Biochemist: A lone tyrosine sits in the strands of this site, with a leucine and several acidic residues nearby. The target is a BTB_2 domain-containing protein from Strongyloidea, possibly just one domain of it, and the binder is a 64-residue minibinder.

Target sequence: MSVVMLLIGAGDTVLKLNIGGMSFRIRMTSLFSRTEGERLVCLAQLDHDRRVNASDAFLMDSEEYYFERSSFLFDAIFKYYATGQLHRPLDICPQEFANELTFWKIPDKVMSSCCWRGYNQL

Starting binder: PRFRFSASNGRHSIEVDRHIDSSDVRDVYRLARRLLRRHRARSVEVFRFVGDDGPEEYMFVLEN

A model of the two together, with the target as the first chain:
Amino acid sequence: MSVVMLLIGAGDTVLKLNIGGMSFRIRMTSLFSRTEGERLVCLAQLDHDRRVNASDAFLMDSEEYYFERSSFLFDAIFKYYATGQLHRPLDICPQEFANELTFWKIPDKVMSSCCWRGYNQL
Amino acid sequence: PRFRFSASNGRHSIEVDRHIDSSDVRDVYRLARRLLRRHRARSVEVFRFVGDDGPEEYMFVLEN
């Protein structure tokens, strides 16, 4: 008899999110390679019950952790986790974007240098 | 789609049956939030119906 670690069946390769009504899937490996302390990095390290408590809801049918935040502003954050580069969207209020970075606990130092001009004028 | 919201304070519950034209989960979440606050409930459970006569599927719960 062997008590095989239940890790075999628990191969969760993505974090499934619903941000403001839009679905996003972020690879766990991308999250674990980022700066510690970011909200999504911390979320990925929690078990399911703690993830539910750390999100606004858990959607049972889609198995997504829901956050009542802007999906439009999150697109840049999603791309940051996918590519490692954070760019400020051109047609949004810089303060609104900065507020979303604060919520997601993404340090402003990770902003790509091409975007510093508009961001620093806040 | 058709949704049922069950707002409960532990002793009593209020059931709300609502058709929401949008499939946007934000509208469903915001209604559940409103019911939680309006009725001073401890929880609101949200169910979505599969079709007109189909079973309900548990969607999520909000707790106060």

How do they meet?

Structural biologist: Every structure and outcome here is a computed prediction, untested by experiment. On the binder's first helix, V25 and Y29 lie against that tyrosine, the target's Y66, with R26 and R30 alongside. The binder's fourth strand runs along the target's A57 to M60, and binder R48 forms a salt bridge with target D61.

Biochemist: The first round is R30L. Does it raise, lower or preserve binding?

Structural biologist: It lowers predicted binding. The binder's R30 rests against the target's E68 and forms a salt bridge with it. Leucine has no charge to offer that carboxylate, and the variant cannot be placed reliably on the target.

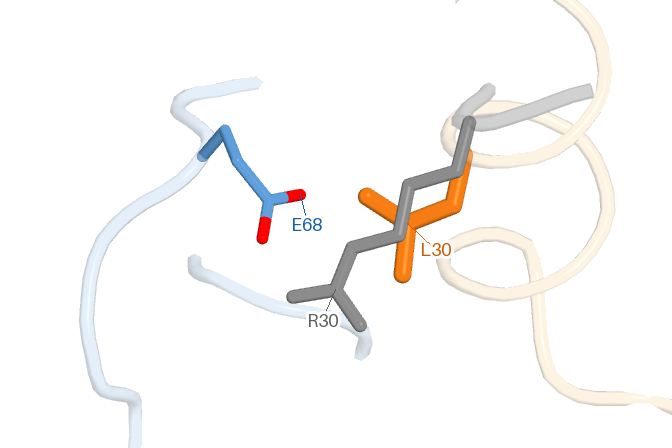
R30L beside target E68, with the old side chain gray, the new one orange and target residues blue. Dashes in these pictures mark polar contacts in a single prediction; only those that persist from model to model count as bonds in the text.

Biochemist: What is the consequence of L62V?

Structural biologist: Improvement, and a large one in the prediction. On the binder's fourth strand, L62 only grazes the target's D56 and A57, and valine grazes just D56. Those contacts don't explain the gain, though valine's branched side chain generally suits strands. This becomes the best design so far, and later changes build on it.

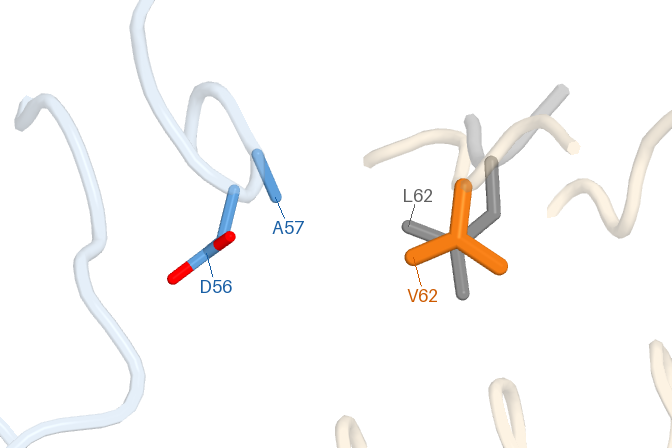
L62V with target D56 and A57.

Biochemist: After Y29F, how well does it bind?

Structural biologist: Probably less well, by the prediction. Either ring lies against the target's D56, A57, Y66 and E68. The missing hydroxyl may suit those acidic surroundings, but no specific hydrogen bond shows that. Tyrosine stays.

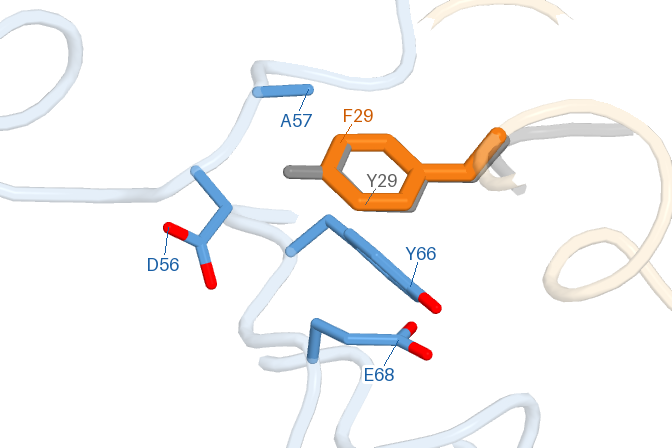
Y29F with target D56, A57, Y66 and E68.

Biochemist: Is binding gained or reduced with R30N?

Structural biologist: Sharply reduced, in the model. The salt bridge to the target's E68 is lost and no dependable binding arrangement emerges. Asparagine is polar but short and neutral. Taken with leucine, it suggests that this helix position needs arginine's reach and charge.

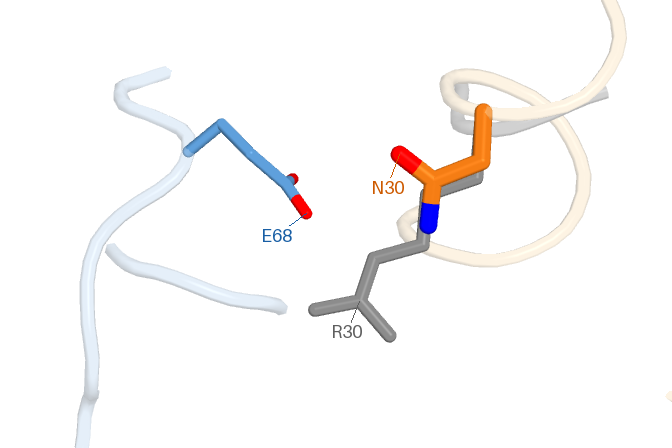
R30N with target E68.

Biochemist: Do R26M and M59F together improve or worsen binding?

Structural biologist: They are predicted to worsen it greatly. The binder's R26 lies over the target's G20, while its M59 makes a backbone hydrogen bond to the target's M60. With a helix charge removed and a bulky ring added to the strand, the docking becomes uncertain. Either change could be responsible.

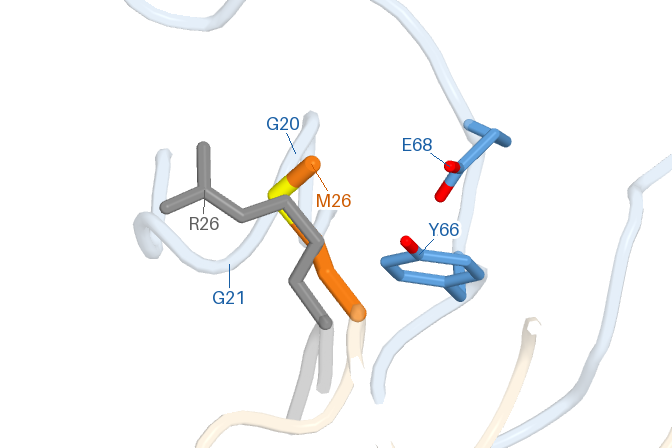
R26M with target G20, G21, Y66 and E68.

Biochemist: Does F60Q raise, lower or preserve binding?

Structural biologist: It lowers expected binding a great deal. The binder's F60, on the fourth strand, covers the target's A57 and L59. A polar amide is presumably a poor partner for that hydrophobic patch, and the model finds no convincing placement.

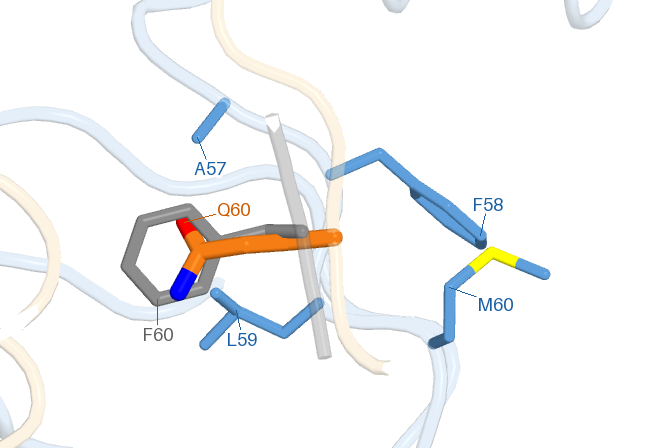
F60Q with target A57, F58, L59 and M60.

Biochemist: A verdict on R26E?

Structural biologist: Decline, and the predicted drop is steep. Arginine's contact with the target's G20 gives way to an unresolved docking. The change puts a negative charge near the target's E68, so repulsion is a plausible contributor.

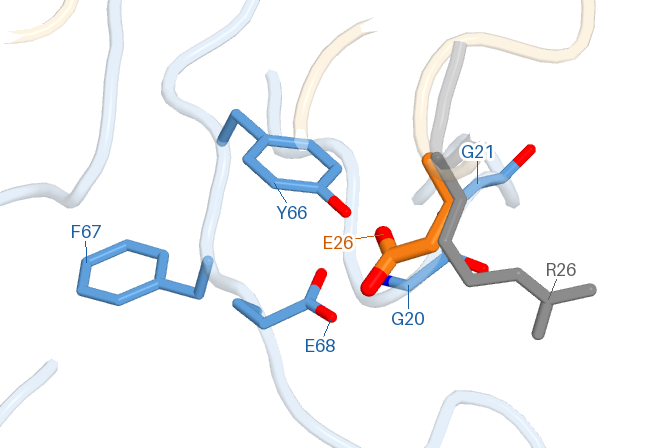
R26E laid onto the earlier design's pose, with target G20, G21, Y66, F67 and E68.

Biochemist: How well does it bind with Y29T and V61D?

Structural biologist: Probably far less well, as modelled, and without a trustworthy position on the target. Threonine is too small to span the target's D56, A57, Y66 and E68 as Y29 does. Aspartate adds a charge to the strand where V61 brushes the target's A57. The two effects can't be separated.

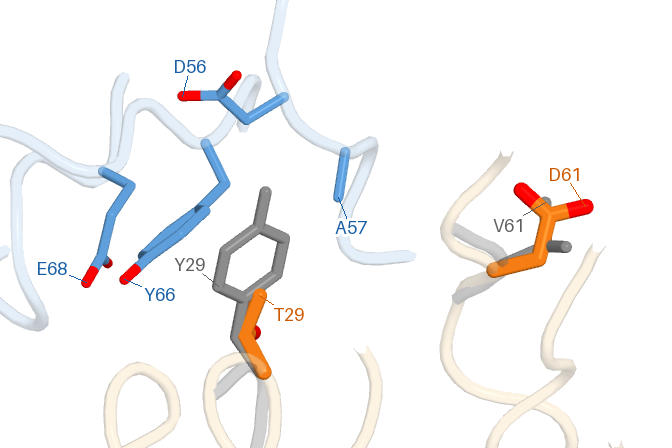
Y29T and V61D laid onto the earlier design's pose, with target D56, A57, Y66 and E68.

Biochemist: Is binding gained or reduced with D24H?

Structural biologist: Neither; the prediction is about unchanged. The binder's D24, in a loop, skims the target's G20 and G21, while histidine makes no lasting contact. Binder R26 picks up a salt bridge to target E68 without any net benefit, and the change isn't kept.

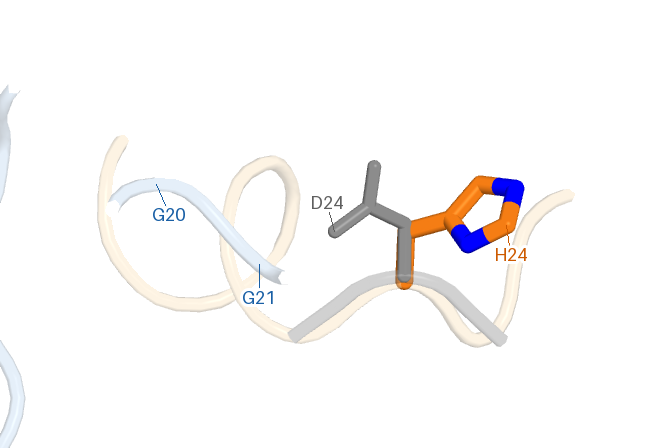
D24H with target G20 and G21.

Biochemist: Does E57R improve or worsen binding?

Structural biologist: It improves computed binding. The glutamate on the binder's fourth strand has no stable partner, whereas arginine just reaches the target's D61. The contact is light, so the benefit may come from a more favorable charge near that acid. R57 joins V62 in the best design so far.

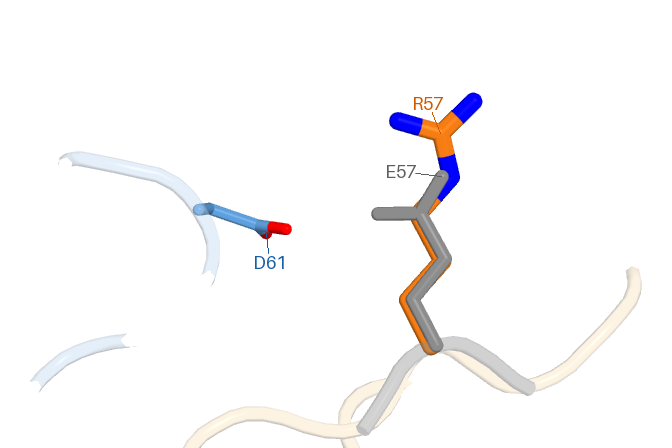
E57R with target D61.

Biochemist: Does Y29L raise, lower or preserve binding?

Structural biologist: It lowers it heavily in the prediction. Leucine is hydrophobic but lacks the broad, flat face that Y29 sets against the target's D56, A57, Y66 and E68, and the docking loses definition. Phenylalanine holds those contacts, so the ring seems to matter.

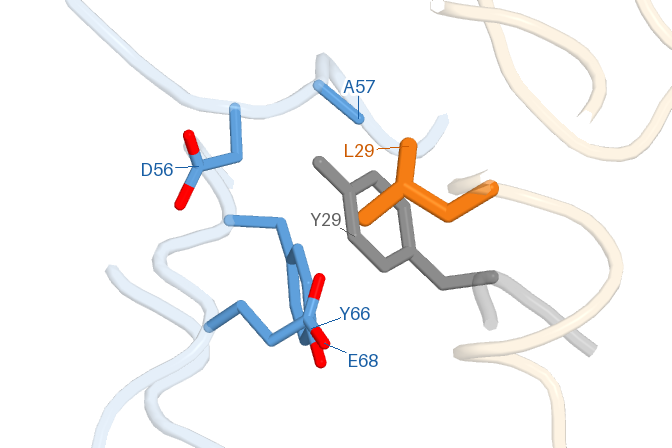
Y29L with target D56, A57, Y66 and E68.

Biochemist: And R57Y?

Structural biologist: Decline, a large one as computed. Arginine's light touch on the target's D61 disappears, and tyrosine finds no consistent partner. With glutamate also doing less well than arginine, positive charge looks useful here, although so faint a contact hardly explains the size of the loss.

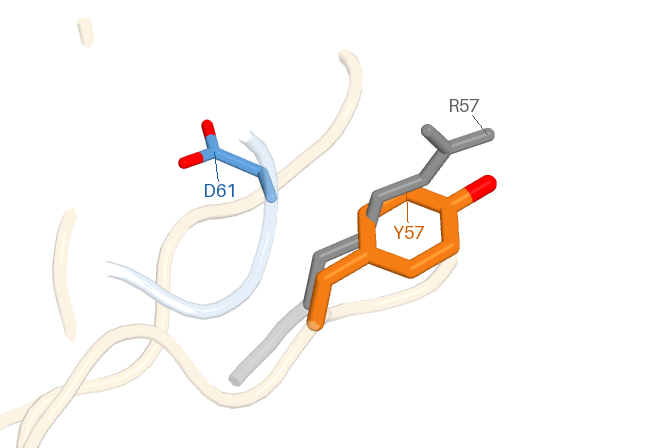
R57Y with target D61.

Biochemist: After R57Y together with F60A, how well does it bind?

Structural biologist: Probably less well than the best design so far, the model says. Tyrosine again loses the target's D61, and alanine keeps the target's L59 but not A57. The binder shifts: its V25 leaves target L59 and Y66, its Y29 trades target D56 for L59, and its R26 meets target Y66 and hydrogen bonds to the G20 backbone. The drop is milder than with R57Y alone, perhaps because of that rearrangement.

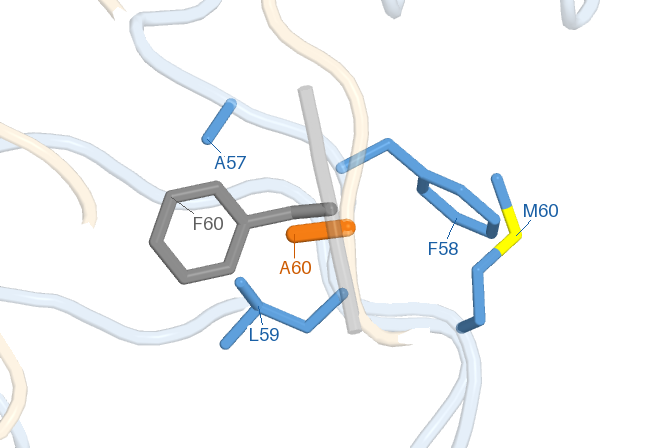
F60A with target A57, F58, L59 and M60.

Biochemist: Is binding gained or reduced with L35V and E63L?

Structural biologist: Gained, by a wide predicted margin. Neither position, 35 in the binder's helix or 63 in its terminal loop, holds a contact with the target before or after. Yet the strand pairing changes. The backbone hydrogen bond to the target's M60 passes from binder M59 to binder Y58, whose packing moves from target M60 to D61. Binder R57 now leans on target M60, and binder R30 keeps its salt bridge to target E68 but loses its packing there.

The strand appears to slide into a new register, though neither change can be credited alone. Both enter the best design so far.

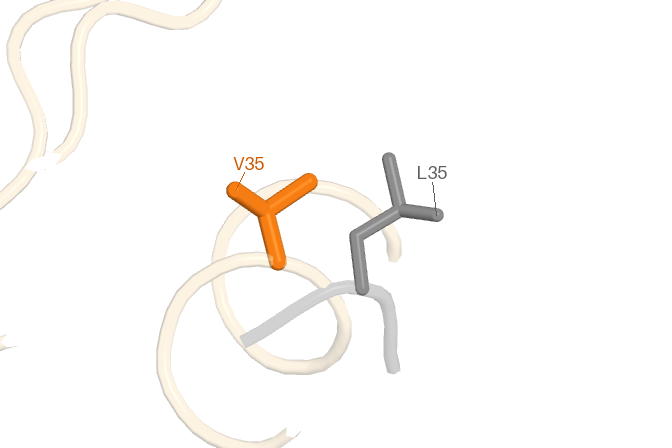
L35V, with no target residue close enough to be drawn.

Biochemist: Does F60V improve or worsen binding?

Structural biologist: Neither; it looks neutral in the prediction. The binder's F60 now sits against the target's V52 and M60, with a backbone hydrogen bond to target F58. Valine keeps that bond and the M60 contact, and exchanges V52 for F58, while binder N64 stops packing on target N53. A smaller hydrophobic residue seems sufficient in this register, but phenylalanine stays.

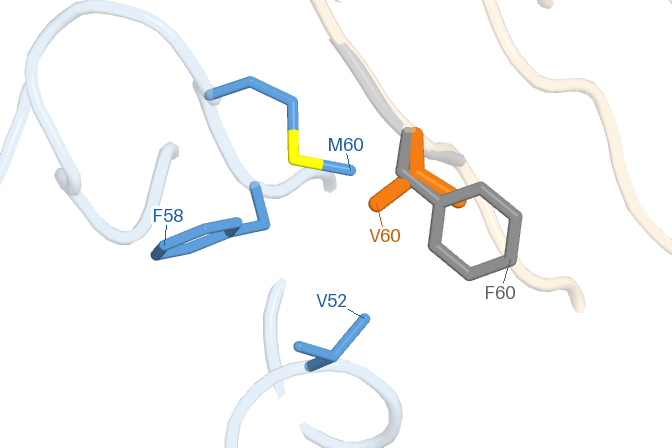
F60V with target V52, F58 and M60.

Biochemist: Does F60M raise, lower or preserve binding?

Structural biologist: It preserves predicted binding. Methionine also retains the backbone bond to the target's F58 and the contact with its M60. Target V52 is released, and binder N64 again loses its packing on target N53. What the tolerated residues share is backbone pairing and a nonpolar side chain. The change isn't adopted.

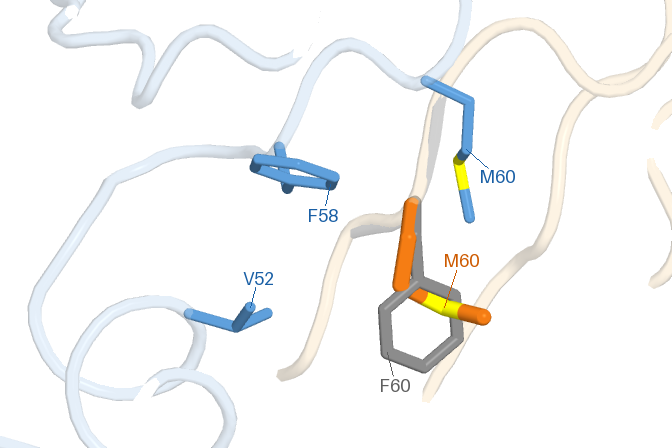
F60M with target V52, F58 and M60.

Biochemist: A verdict on the effect of Y29F with H39Q?

Structural biologist: None, or nearly none, as modelled. Phenylalanine keeps the target's D56, A57, Y66 and E68, and helix position 39 stays off the interface. Binder N64 loses packing on target N53 and gains a hydrogen bond to the target's S55 backbone. Y29F alone lowers predicted binding in the earlier design, so either H39Q or the intervening changes may compensate. Neither change is kept.

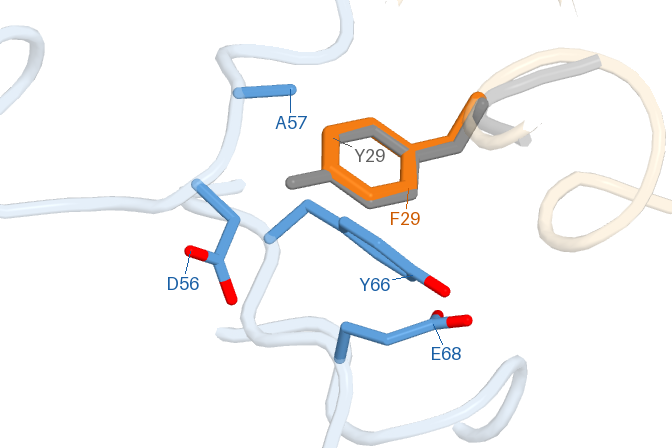
Y29F with target D56, A57, Y66 and E68.

Biochemist: After R26I, how well does it bind?

Structural biologist: Probably less well, going by the prediction. Isoleucine touches the target's G21 as well as G20, so wider contact isn't enough. Every variant that replaces this helix arginine removes its positive charge, which may be useful near the target's E68 even without a steady salt bridge.

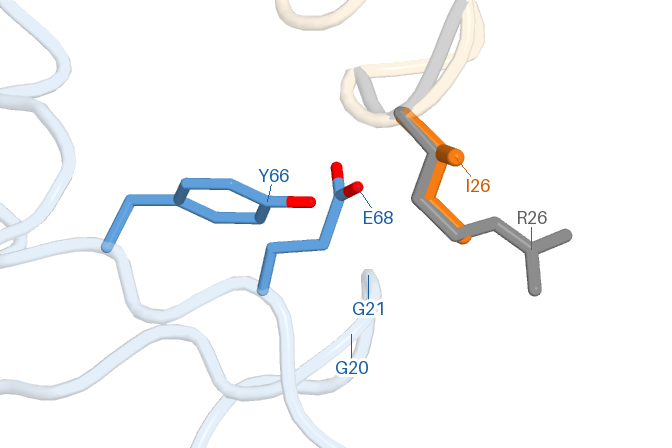
R26I with target G20, G21, Y66 and E68.

Biochemist: Is binding gained or reduced with V25T and N64H?

Structural biologist: Reduced, in the model. Threonine still meets the target's L59 and Y66, but brings a hydroxyl into a hydrophobic contact. At the binder's tip, N64 nestles against the target's N53 and hydrogen bonds to its backbone, whereas histidine only brushes N53 and S55. Either could account for the loss.

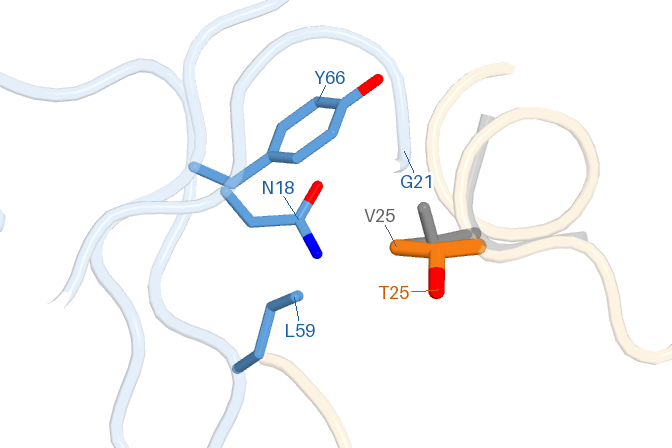
V25T with target N18, G21, L59 and Y66.

Biochemist: Which design comes out best overall?

Structural biologist: The one carrying L35V, E57R, L62V and E63L. It is predicted to bind far better than the starting design, with a confidently modelled interface.

Final binder: PRFRFSASNGRHSIEVDRHIDSSDVRDVYRLARRVLRRHRARSVEVFRFVGDDGPERYMFVVLN

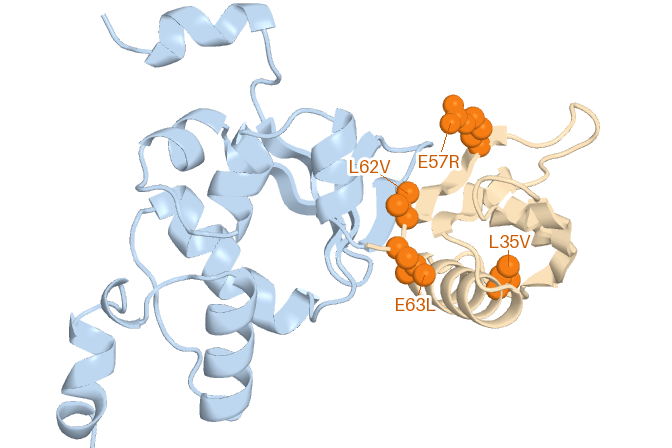
The final complex, with the target pale blue, the binder pale orange and the side chains that differ from the start as orange spheres.

Biochemist: So what does this target want from a binder?

Structural biologist: The predictions favor a helix and a strand working together. On the helix, they favor an aromatic ring at 29, with tyrosine the safer choice, across the target's D56, A57, Y66 and E68. Arginine is preferred at 30, for the salt bridge to target E68, and at 26, over target G20. Valine at 25 covers target L59 and Y66, though its contribution is never isolated.

On the strand, binder Y58 and F60 pair through their backbones with target M60 and F58, and binder M59 covers target A57 and L59. Position 60 accepts phenylalanine, valine or methionine in this register. Arginine is favored at 57, near the target's M60 and D61, and binder R48 supplies the salt bridge to D61. Binder V62 and N64 finish the interface at target N53. Positions that touch little or nothing deserve attention too, since the largest predicted gains come from changes there.

The predictions argue against removing the arginines at 26, 30 or 57, putting an acid at 26, giving up the ring at 29, or placing a polar side chain such as glutamine at 60, at least in the original register.